Designing a minibinder for a Legionella undecaprenyl-diphosphate synthase

A protein surface that mixes hydrophobic side chains with acids and bases poses an awkward chemical problem. A binder has to cover the nonpolar atoms while leaving the charges beside them either paired or in water. The site here was such a surface, formed mostly by helices of the ditrans,polycis-undecaprenyl-diphosphate synthase ((2E,6E)-farnesyl-diphosphate specific) of Legionella.

The target sequence was: MVKKALTHIALIPDGNGRWASIRQLPREYGHDAGYRTALSIIRHCVTMKIPYVSLFVLSYYNINKRPPNELNNVYRHLCSLFKDSEIDLFHRLNCVFRPVGDFSCLADCPELIDAIDYTLRKTRNNTGTIINVAVAYAGSTDIADSIYELYRRNGNHLPEKREDLMRGITQYSHLNSPPVDLCIRLGGEKRLSDFCLWHLLQAELEFLDTLWPDFTTDQLDACIKNYYRRDRRFGEASSARIIRKLAKERRPQSNRCSNIRSDK

The starting design was an 86-residue minibinder: MSDDDDTDDDREEIIKEIRKLIKRLEKLVKKASKQGDPDLDSLIFLLKILRKLLRAIENGRSNNRKTRRLLRFIKRVIRRKERRFR

Predicted starting complex, target first:
């Protein structure tokens, strides 16, 4: 049986602070270690030629709750990724960086806004792995913003048909990527915490107790193997089996429901 | 600090400035889109920031001092990009 190729991996890092606390280190060291993990994992995904990677770095709702020195440390790492020490490597690897989020929240760090502008220009024409980096982003705010944009573009009206509304949400999403196939959250929590919503509707979910700085490429490979094993096990439509079973138990009359679907 | 940083007159002036910058960026986005310019994504990025900032200040959810600092940065970037399209 031919397996569906893994197109889009979403990663929700967590546990940097706990990683440092367990080691009796300042919390900044946990963010430093987490950054090195991010570089290693992204590079591995690029080597595997995964078309889309989404990394959820800083949620819209948590940006104001973090102490300023931790936040500044995250901002420095993002500047290194987008402009300073790392951009030339990822540009040579043919990657496209797509920072996503509400960047009006970044007024205190114009250097990061400049770095985002730089990487958008630097990597625009690359054709390899697309790397979404979510900063000041939330799934719920993305949905709300996409509906608002659809409304504005449609003459201050929403479409009457559900399918057109759903298509519009997808079209105007800030994340502007195919559906996620595999979403992995590190750090022990078994919830999405509004990191991503619309793109997860059909995603396989992996929740690991591993703290983000301890996440390895071997563990990522294990998650990918599990994704293919789960897809293989459920490759047949379960509803098709249930419908066939129900049809056997009830010898049909000729009263089957027709006209479920019509031509244009 | 205080409510004094967010006077109605000061906020109204910031709102007018943001609206002017949005119009300038919309013209650049049109030009870049027609020409297939590689800066298109960068121009859209700046436009999205200004639109979100406008909504925040109109709803009383922003600090005027921080907003002016961000606007100075964005103005400099817009001027650089405008020179490219002469």
């Amino acid at each position: 049986m031919v397996k569906k190729a893994l197109t889009h991996i979403a990663l929700i890092p967590d546990g940097n602070g706990r990683w440092a606390s367990i080691r009796q280190l300042p919390r900044e060291y946990g963010h430093d270690a987490g950054y090195r993990t991010a570089l290693s994992i992204i590079r591995h995904c690029v080597t595997m030629k995964i078309p889309y990677v989404s990394l959820f770095v800083l949620s819209y709702y948590n940006i104001n709750k973090r102490p300023p020195n931790e936040l500044n440390n995250v901002y420095r790492h993002l500047c290194s990724l987008f402009k300073d020490s790392e951009i030339d490597l990822f540009h040579r690897l043919n990657c496209v960086f797509r920072p996503v989020g509400d960047f009006s929240c970044l007024a205190d760090c114009p250097e990061l806004i400049d770095a985002i502008d730089y990487t958008l220009r630097k990597t625009r024409n690359n054709t390899g792995t697309i790397i979404n980096v979510a900063v000041a982003y939330a799934g719920s705010t993305d949905i709300a913003d996409s509906i608002y944009e659809l409304y504005r573009r449609n003459g201050n009206h929403l479409p009457e048909k559900r399918e057109d509304l759903m298509r519009g949400i997808t079209q105007y999403s800030h994340l502007n990527s195919p559906p996620v196939d595999l979403c992995i959250r590190l750090g022990g929590e078994k919830r999405l915490s509004d990191f991503c919503l619309w793109h997860l509707l059909q995603a396989e979910l992996e929740f690991l107790d591993t703290l983000w700085p301890d996440f390895t490429t071997d563990q990522l490979d294990a998650c990918i193997k599990n994704y293919y094993r789960r897809d293989r096990r459920f490759g047949e439509a379960s509803s098709a089996r249930i419908i066939r079973k129900l049809a056997k138990e009830r010898r049909p009359q000729s009263n089957r429901c027709s006209n479920i679907r019509s031509d244009k | 600090m205080s409510d004094d940083d967010d006077t109605d007159d000061d906020r109204e002036e910031i709102i007018k400035e943001i609206r002017k910058l949005i119009k300038r960026l919309e013209k650049l986005v049109k030009k870049a889109s027609k020409q297939g310019d590689p800066d298109l994504d960068s121009l859209i990025f700046l436009l999205k920031i200004l639109r979100k900032l406008l909504r925040a200040i109109e709803n009383g959810r922003s600090n005027n001092r921080k907003t002016r600092r961000l606007l100075r940065f964005i103005k400099r970037v817009i001027r650089r990009k405008e020179r490219r399209f002469r």

All the structures and outcomes described here were computed rather than measured, and real binding may differ.

In the starting model, F45 and I49 on the binder's second helix lay against target F103, with F45 also reaching I113, I116, D117 and L120. From the binder's third helix, L70 met target A107, and F73 covered P110, I113 and D114. Salt bridges surrounded these contacts, including binder D41 to target R124, K52 and R55 to D145, and K66 and R69 to D108. Throughout, residues numbered above 100 belong to the target, and the others belong to the binder unless stated otherwise. Each trial made substitutions in the incumbent, the best design up to that point.

Trial 1 combined P38E, in the loop before the second helix, with A56R, on that helix. Predicted affinity rose, and the variant became the incumbent. A56 had made no consistent contact, whereas the longer arginine reached target S104 and formed a hydrogen bond. P38 had only grazed target R124, and E38 did little more against R121 and R124. The new hydrogen bond was a plausible contributor, but the two substitutions were not tested apart.

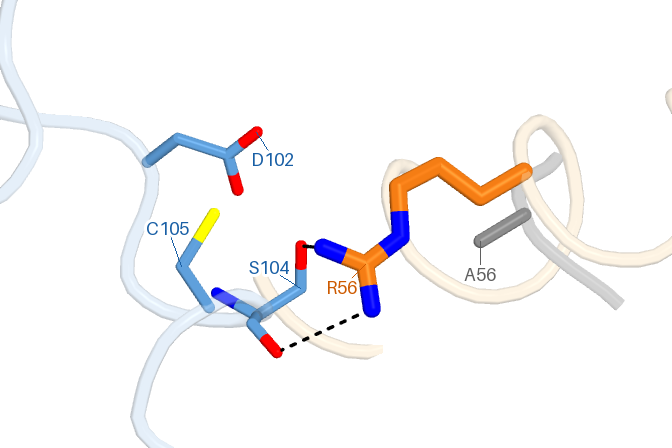
Binder A56R beside target D102, S104 and C105, with the old side chain in gray, the new one in orange and target residues in blue. Only one of the repeated predictions is pictured each time, with dashes for its possible hydrogen bonds; the discussion ignores those that don't recur across predictions.

Trial 2 placed S42Y, R51D and R55Y along the second helix, and it scored far below the incumbent. S42 had hydrogen bonded to target D117, R51 had sat near the similarly charged R152, and R55 had rested on Y148. The variant could not be placed reliably on the target, so there were no new contacts to interpret. An acid near R152 looked sensible, but any benefit was outweighed, perhaps by the bulk of the tyrosines.

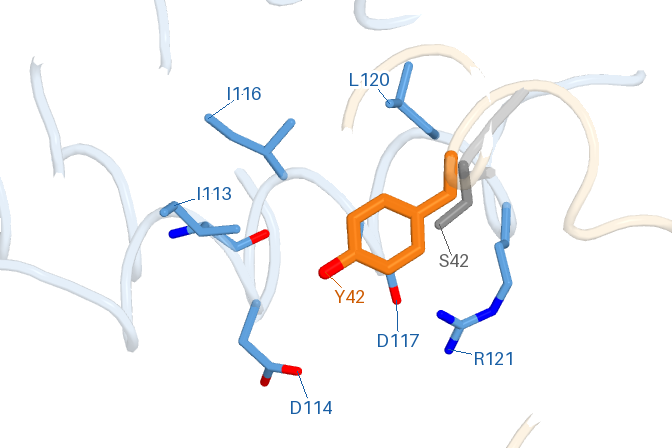
Binder S42Y, with the variant laid onto the earlier pose, near target I113, D114, I116, D117, L120 and R121.

In trial 3, R51K and R56I together made predicted affinity fall steeply. Lysine preserved the positive charge that had been near target R152, while the isoleucine side chain could not replace the hydrogen bond from R56 to S104. Beta-branched residues also tend to suit helices less well than arginine does. With no dependable binding geometry, however, the size of the loss went unexplained.

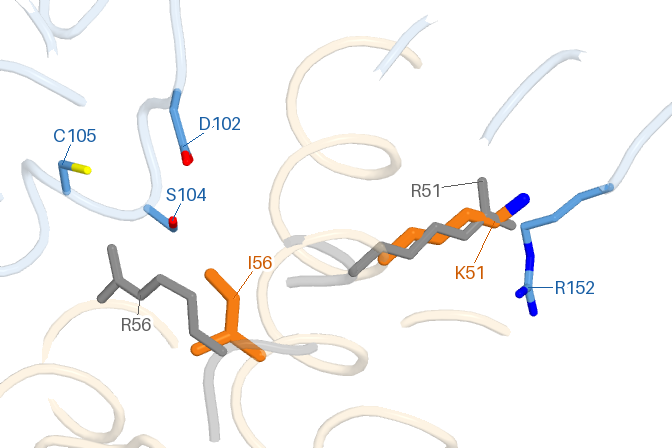
Binder R56I and R51K with target D102, S104, C105 and R152.

Trial 4 made a substitution in each helix: D6E, F45N and F73Y. Predicted affinity was much lower. Position 6 made no lasting contact in either form. Y73 kept the packing of F73 and added a hydrogen bond to the backbone of target D114. N45 retained only F103, giving up I113, I116 and L120, and binder K81 lost its salt bridge to D117. The likeliest reading was that a small polar amide covered the hydrophobic patch poorly, although F45N was not isolated.

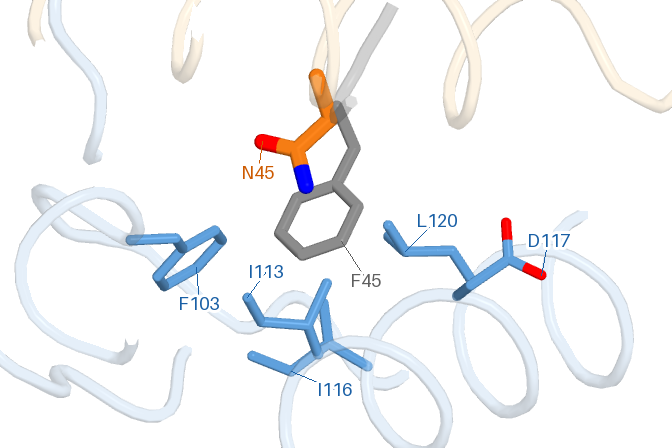
Binder F45N facing target F103, I113, I116, D117 and L120.

Trial 5 tested R56L alone, and it was predicted to be harmless, scoring about level with the incumbent. The hydrogen bond to target S104 gave way to a glancing contact. That bond therefore seemed dispensable, which cautioned against using it to explain either trial 1 or trial 3. The incumbent kept R56.

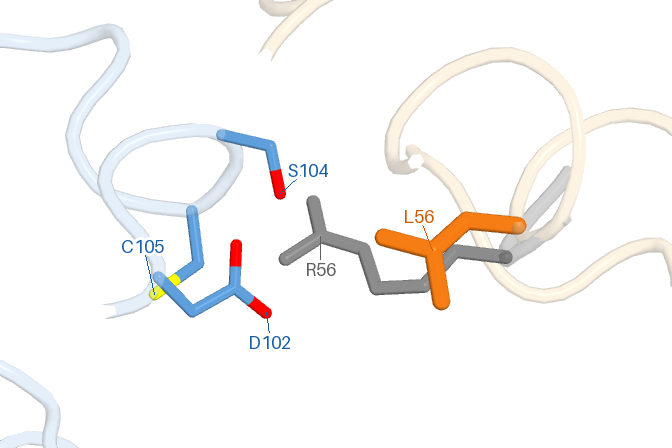
Binder R56L next to target D102, S104 and C105.

Trial 6 made the single substitution D39E at the start of the second helix. Predicted affinity was higher, and E39 was carried forward. The aspartate had formed a salt bridge with target R121. Glutamate, a methylene longer, instead packed against R121 and brought its charge close to D117, while binder R56 gained a salt bridge to D102. That packing and the distant salt bridge may have outweighed the repulsion, but the local contacts alone did not explain the gain.

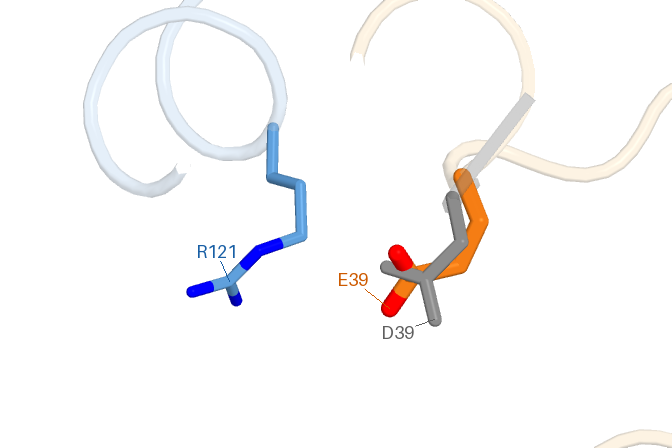
Binder D39E alongside target R121.

Trial 7 introduced E39K, D41R and R56Y, a set predicted to be very harmful. No trustworthy pose emerged. D41 had packed and paired with target R124, so arginine there would have set like charges face to face. Tyrosine could not keep the salt bridge from R56 to D102, and K39 put a positive charge where E39 had touched R121. Repulsion from this basic edge of the site was a reasonable but unproven explanation.

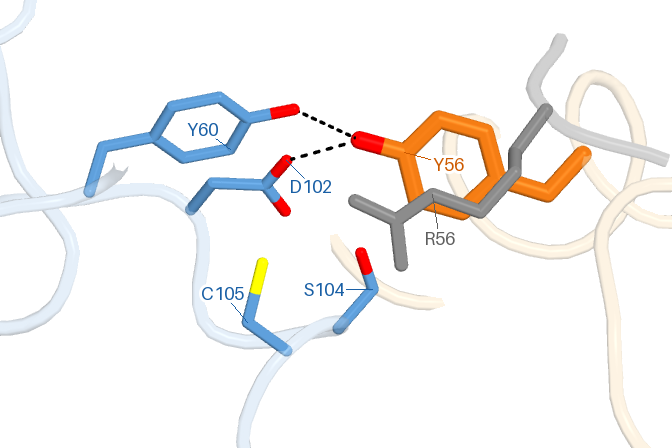
Binder R56Y among target residues Y60, D102, S104 and C105.

With D41F and F45W in trial 8, predicted affinity fell sharply, and the binder's placement was uncertain. Phenylalanine removed the acid that had paired with target R124. Tryptophan may have been too large for the space F45 occupied between F103 and the helix bearing I113, I116, D117 and L120. Either change could have been responsible.

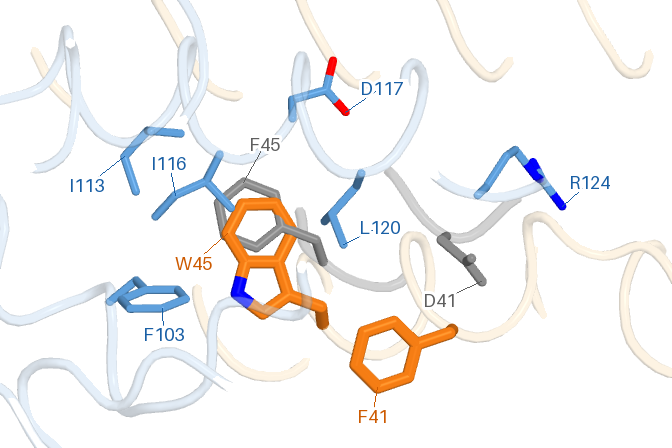
Binder F45W and D41F with target F103, I113, I116, D117, L120 and R124.

Trial 9 paired K52E on the second helix with L70T on the third, and scored below the incumbent. K52 had lain against target D102 and formed a salt bridge with D145. E52 still touched D102, but now as one acid beside another, and the bridge was gone. T70 kept contact with A107. Elsewhere, binder S42 came off R121 and R51 moved away from R152. Reversing a charge in an acidic neighborhood seemed the more likely cost.

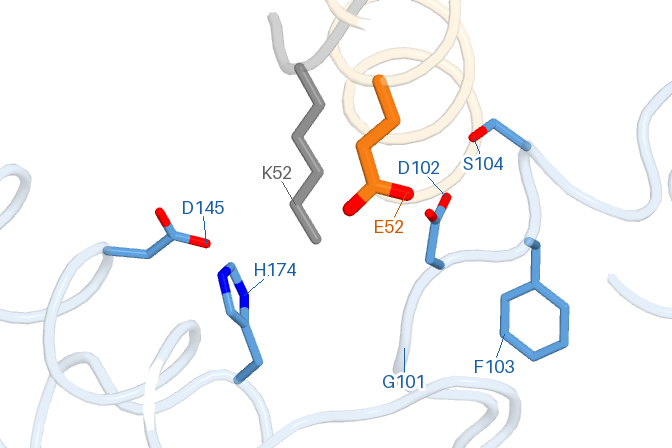
Binder K52E near target G101, D102, F103, S104, D145 and H174.

Trial 10 brought together D37K, E39W and F45V, and predicted affinity was lower. In the loop, K37 made a backbone hydrogen bond with target R124, which D37 had only brushed, and W39 lay on R121 as E39 had. V45 reached F103 and L120 but no longer I113, I116 or D117. Binder S42 gained packing on D117, while D41 lost its packing on R124. Valine may have been too short to fill the patch, though the other substitutions clouded that inference.

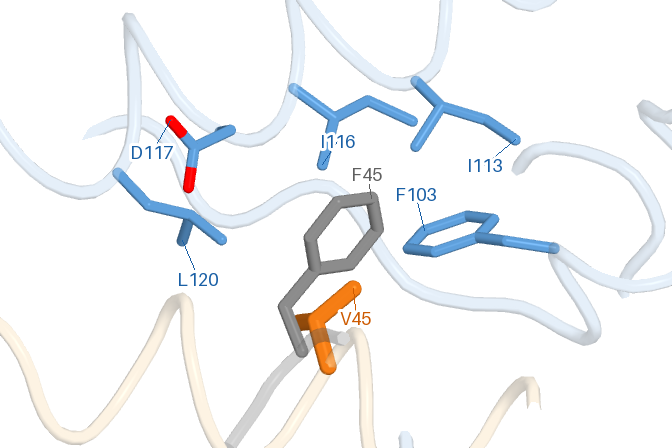
Binder F45V opposite target F103, I113, I116, D117 and L120.

The substitutions of trial 11, F45Y, K52R and L53E, were predicted to be strongly harmful, and the complex had no well-defined arrangement. Tyrosine added a hydroxyl to the ring that had covered the hydrophobic patch, arginine reshaped the cation that had paired with target D145, and glutamate replaced a leucine resting on S104. Burying polar groups could have been costly, but no single cause could be assigned.

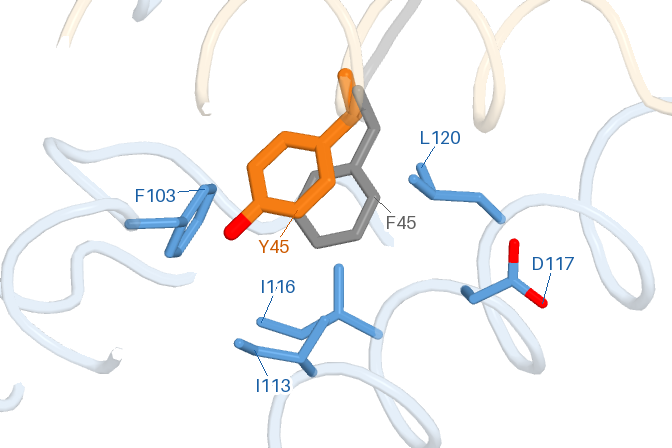
Binder F45Y, with the variant superposed on the earlier pose, near target F103, I113, I116, D117 and L120.

Trial 12 combined F45L, L46Y and R69K. Predicted affinity rose substantially, and all three entered the incumbent. L45 held target F103, I116, D117 and L120 but released I113. Its neighbor, which had made no stable contact as leucine, now packed as Y46 against I113 and D117 and hydrogen bonded to D117. K69 gave up the salt bridge to D108 and merely skimmed A107. Binder E39 drew back from D117 and R121, and D41 lost its packing on R124 while staying paired with it. Positions 45 and 46 appeared to share the patch between them and satisfy the acid at its rim, although no individual contribution was isolated.

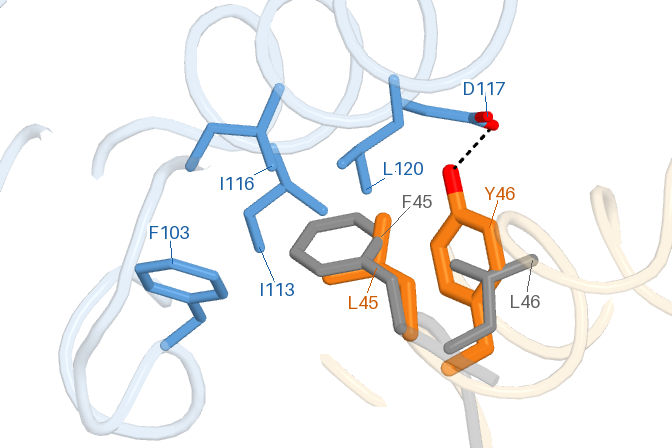
Binder F45L and L46Y with target F103, I113, I116, D117 and L120.

Trial 13, comprising D41A, L45N and K81E, scored below this new incumbent, and the binder adopted a different pose. A41 lost the salt bridge to target R124, and E81 found no partner, even though K81 had been near the positive R121. N45 still touched F103 and hydrogen bonded to the backbones of G101 and F103, but it left I116, D117 and L120. As in trial 4, asparagine looked like a poor replacement for a hydrophobic side chain here.

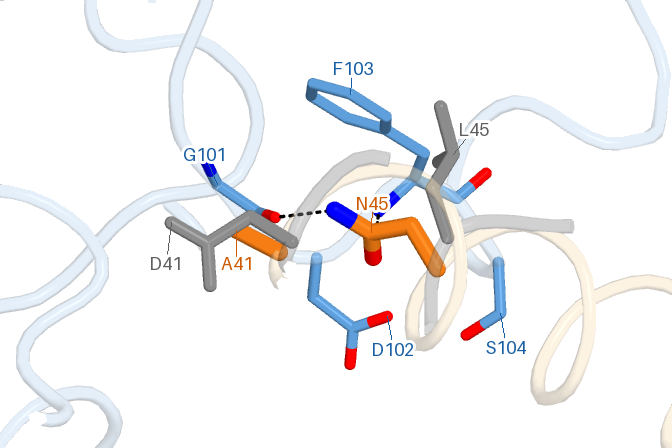
Binder L45N and D41A, with the old binder laid onto the new pose, and target G101, D102, F103 and S104.

In trial 14, E39S, R56N and K69R left predicted affinity about unchanged, so the incumbent stood. S39 lost a faint contact with target R121. N56 gave up the salt bridge to D102 and the hydrogen bonds to S104, while R69 restored the bridge to D108. Binder K52 exchanged its hydrogen bond to H174 for packing on S104. Either the gains and losses cancelled, or these peripheral contacts mattered little.

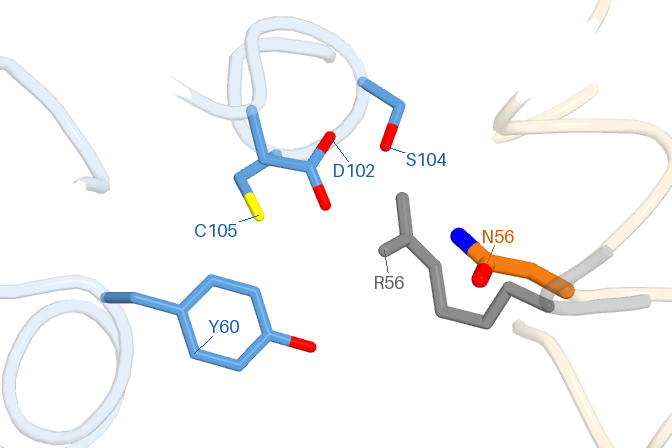
Binder R56N beside target residues Y60, D102, S104 and C105.

Trial 15 tested Y46H with L70E, and predicted affinity was far lower. Histidine scarcely reached target I113 and D117, losing the tyrosine's packing and hydrogen bond. E70 stayed on A107 but left S104, and it placed a charge where leucine had been. Binder I49 picked up I113 and K52 paired with D102, but the contacts of F73 with I113, K66 with D108 and K52's hydrogen bond to H174 were lost. Both helices seemed to be seated less well, and either substitution could have contributed.

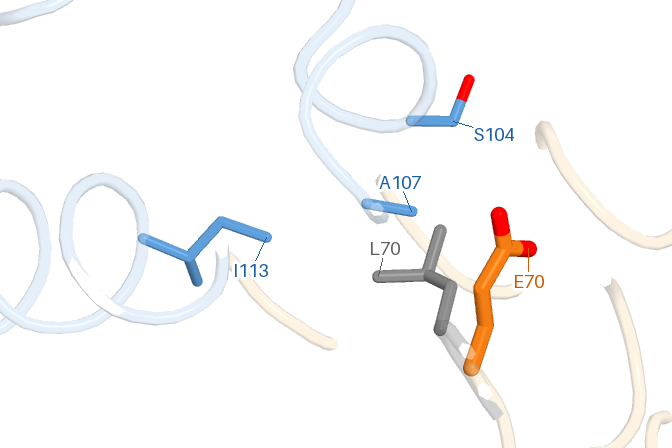
Binder L70E near target S104, A107 and I113.

Trial 16 made K52N and K75R, which scored about the same as the incumbent and were not kept. Position 75, on the third helix, had no steady contact in either form. N52 packed against target D102 and hydrogen bonded to it, giving up lysine's links to G101, D145 and H174. Set beside trial 9, this suggested that position 52 could do without a positive charge more easily than it could accept a negative one.

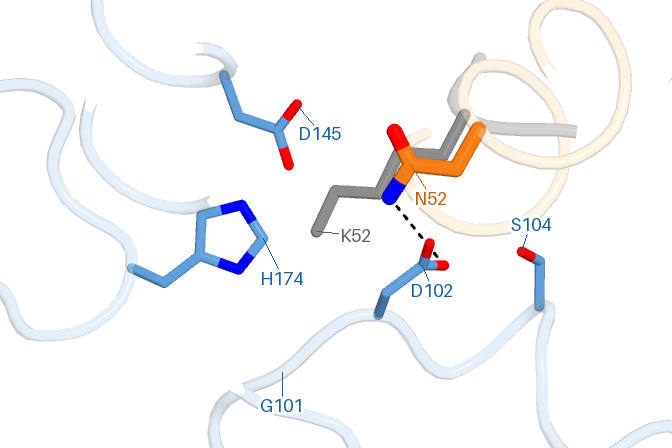
Binder K52N with target G101, D102, S104, D145 and H174.

The best design overall came from trial 12. It carried P38E, D39E, F45L, L46Y, A56R and R69K, its interface was modelled with confidence, and its predicted affinity was far higher than that of the start.

Its sequence was: MSDDDDTDDDREEIIKEIRKLIKRLEKLVKKASKQGDEELDSLILYLKILRKLLRRIENGRSNNRKTRKLLRFIKRVIRRKERRFR

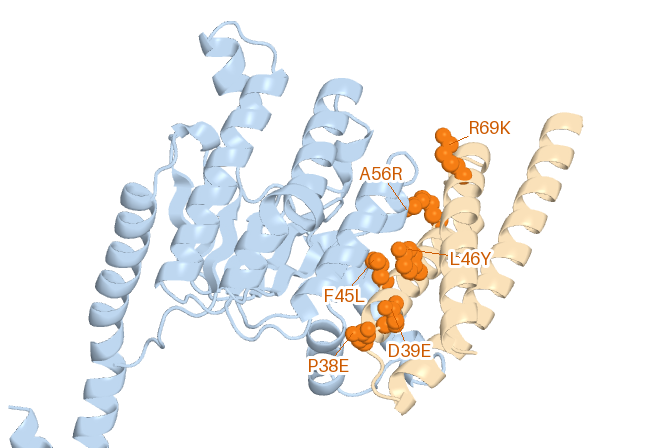
The whole final complex, with the target in pale blue, the binder in pale orange and the side chains that differ from the start as orange spheres.

The predictions favored a binder that covered the target's F103, I113, I116 and L120 with well-fitted hydrophobic side chains. The best arrangement had leucine at binder position 45 and tyrosine at 46, the latter also hydrogen bonding to target D117, with I49, L53, L70 and F73 extending the packing. Phenylalanine also served at 45, whereas every variant with asparagine, valine, tyrosine or tryptophan there scored lower, as did the one with H46 and E70, always in company with other changes.

Around that core, the favored designs kept an acid at binder position 41 for target R124, a small hydrogen-bonding serine at 42, R55 against D145 and Y148, and K66 near D108. Glutamate was preferred to aspartate at 39. Position 52 accepted lysine or asparagine, 56 accepted arginine, leucine or asparagine, and 69 accepted lysine or arginine. The predictions argued against combinations that removed the acid at 41, put bulky rings at 42 and 55, or brought acids to 52, 53 or 70, close to the target's acidic stretch from D102 to D108.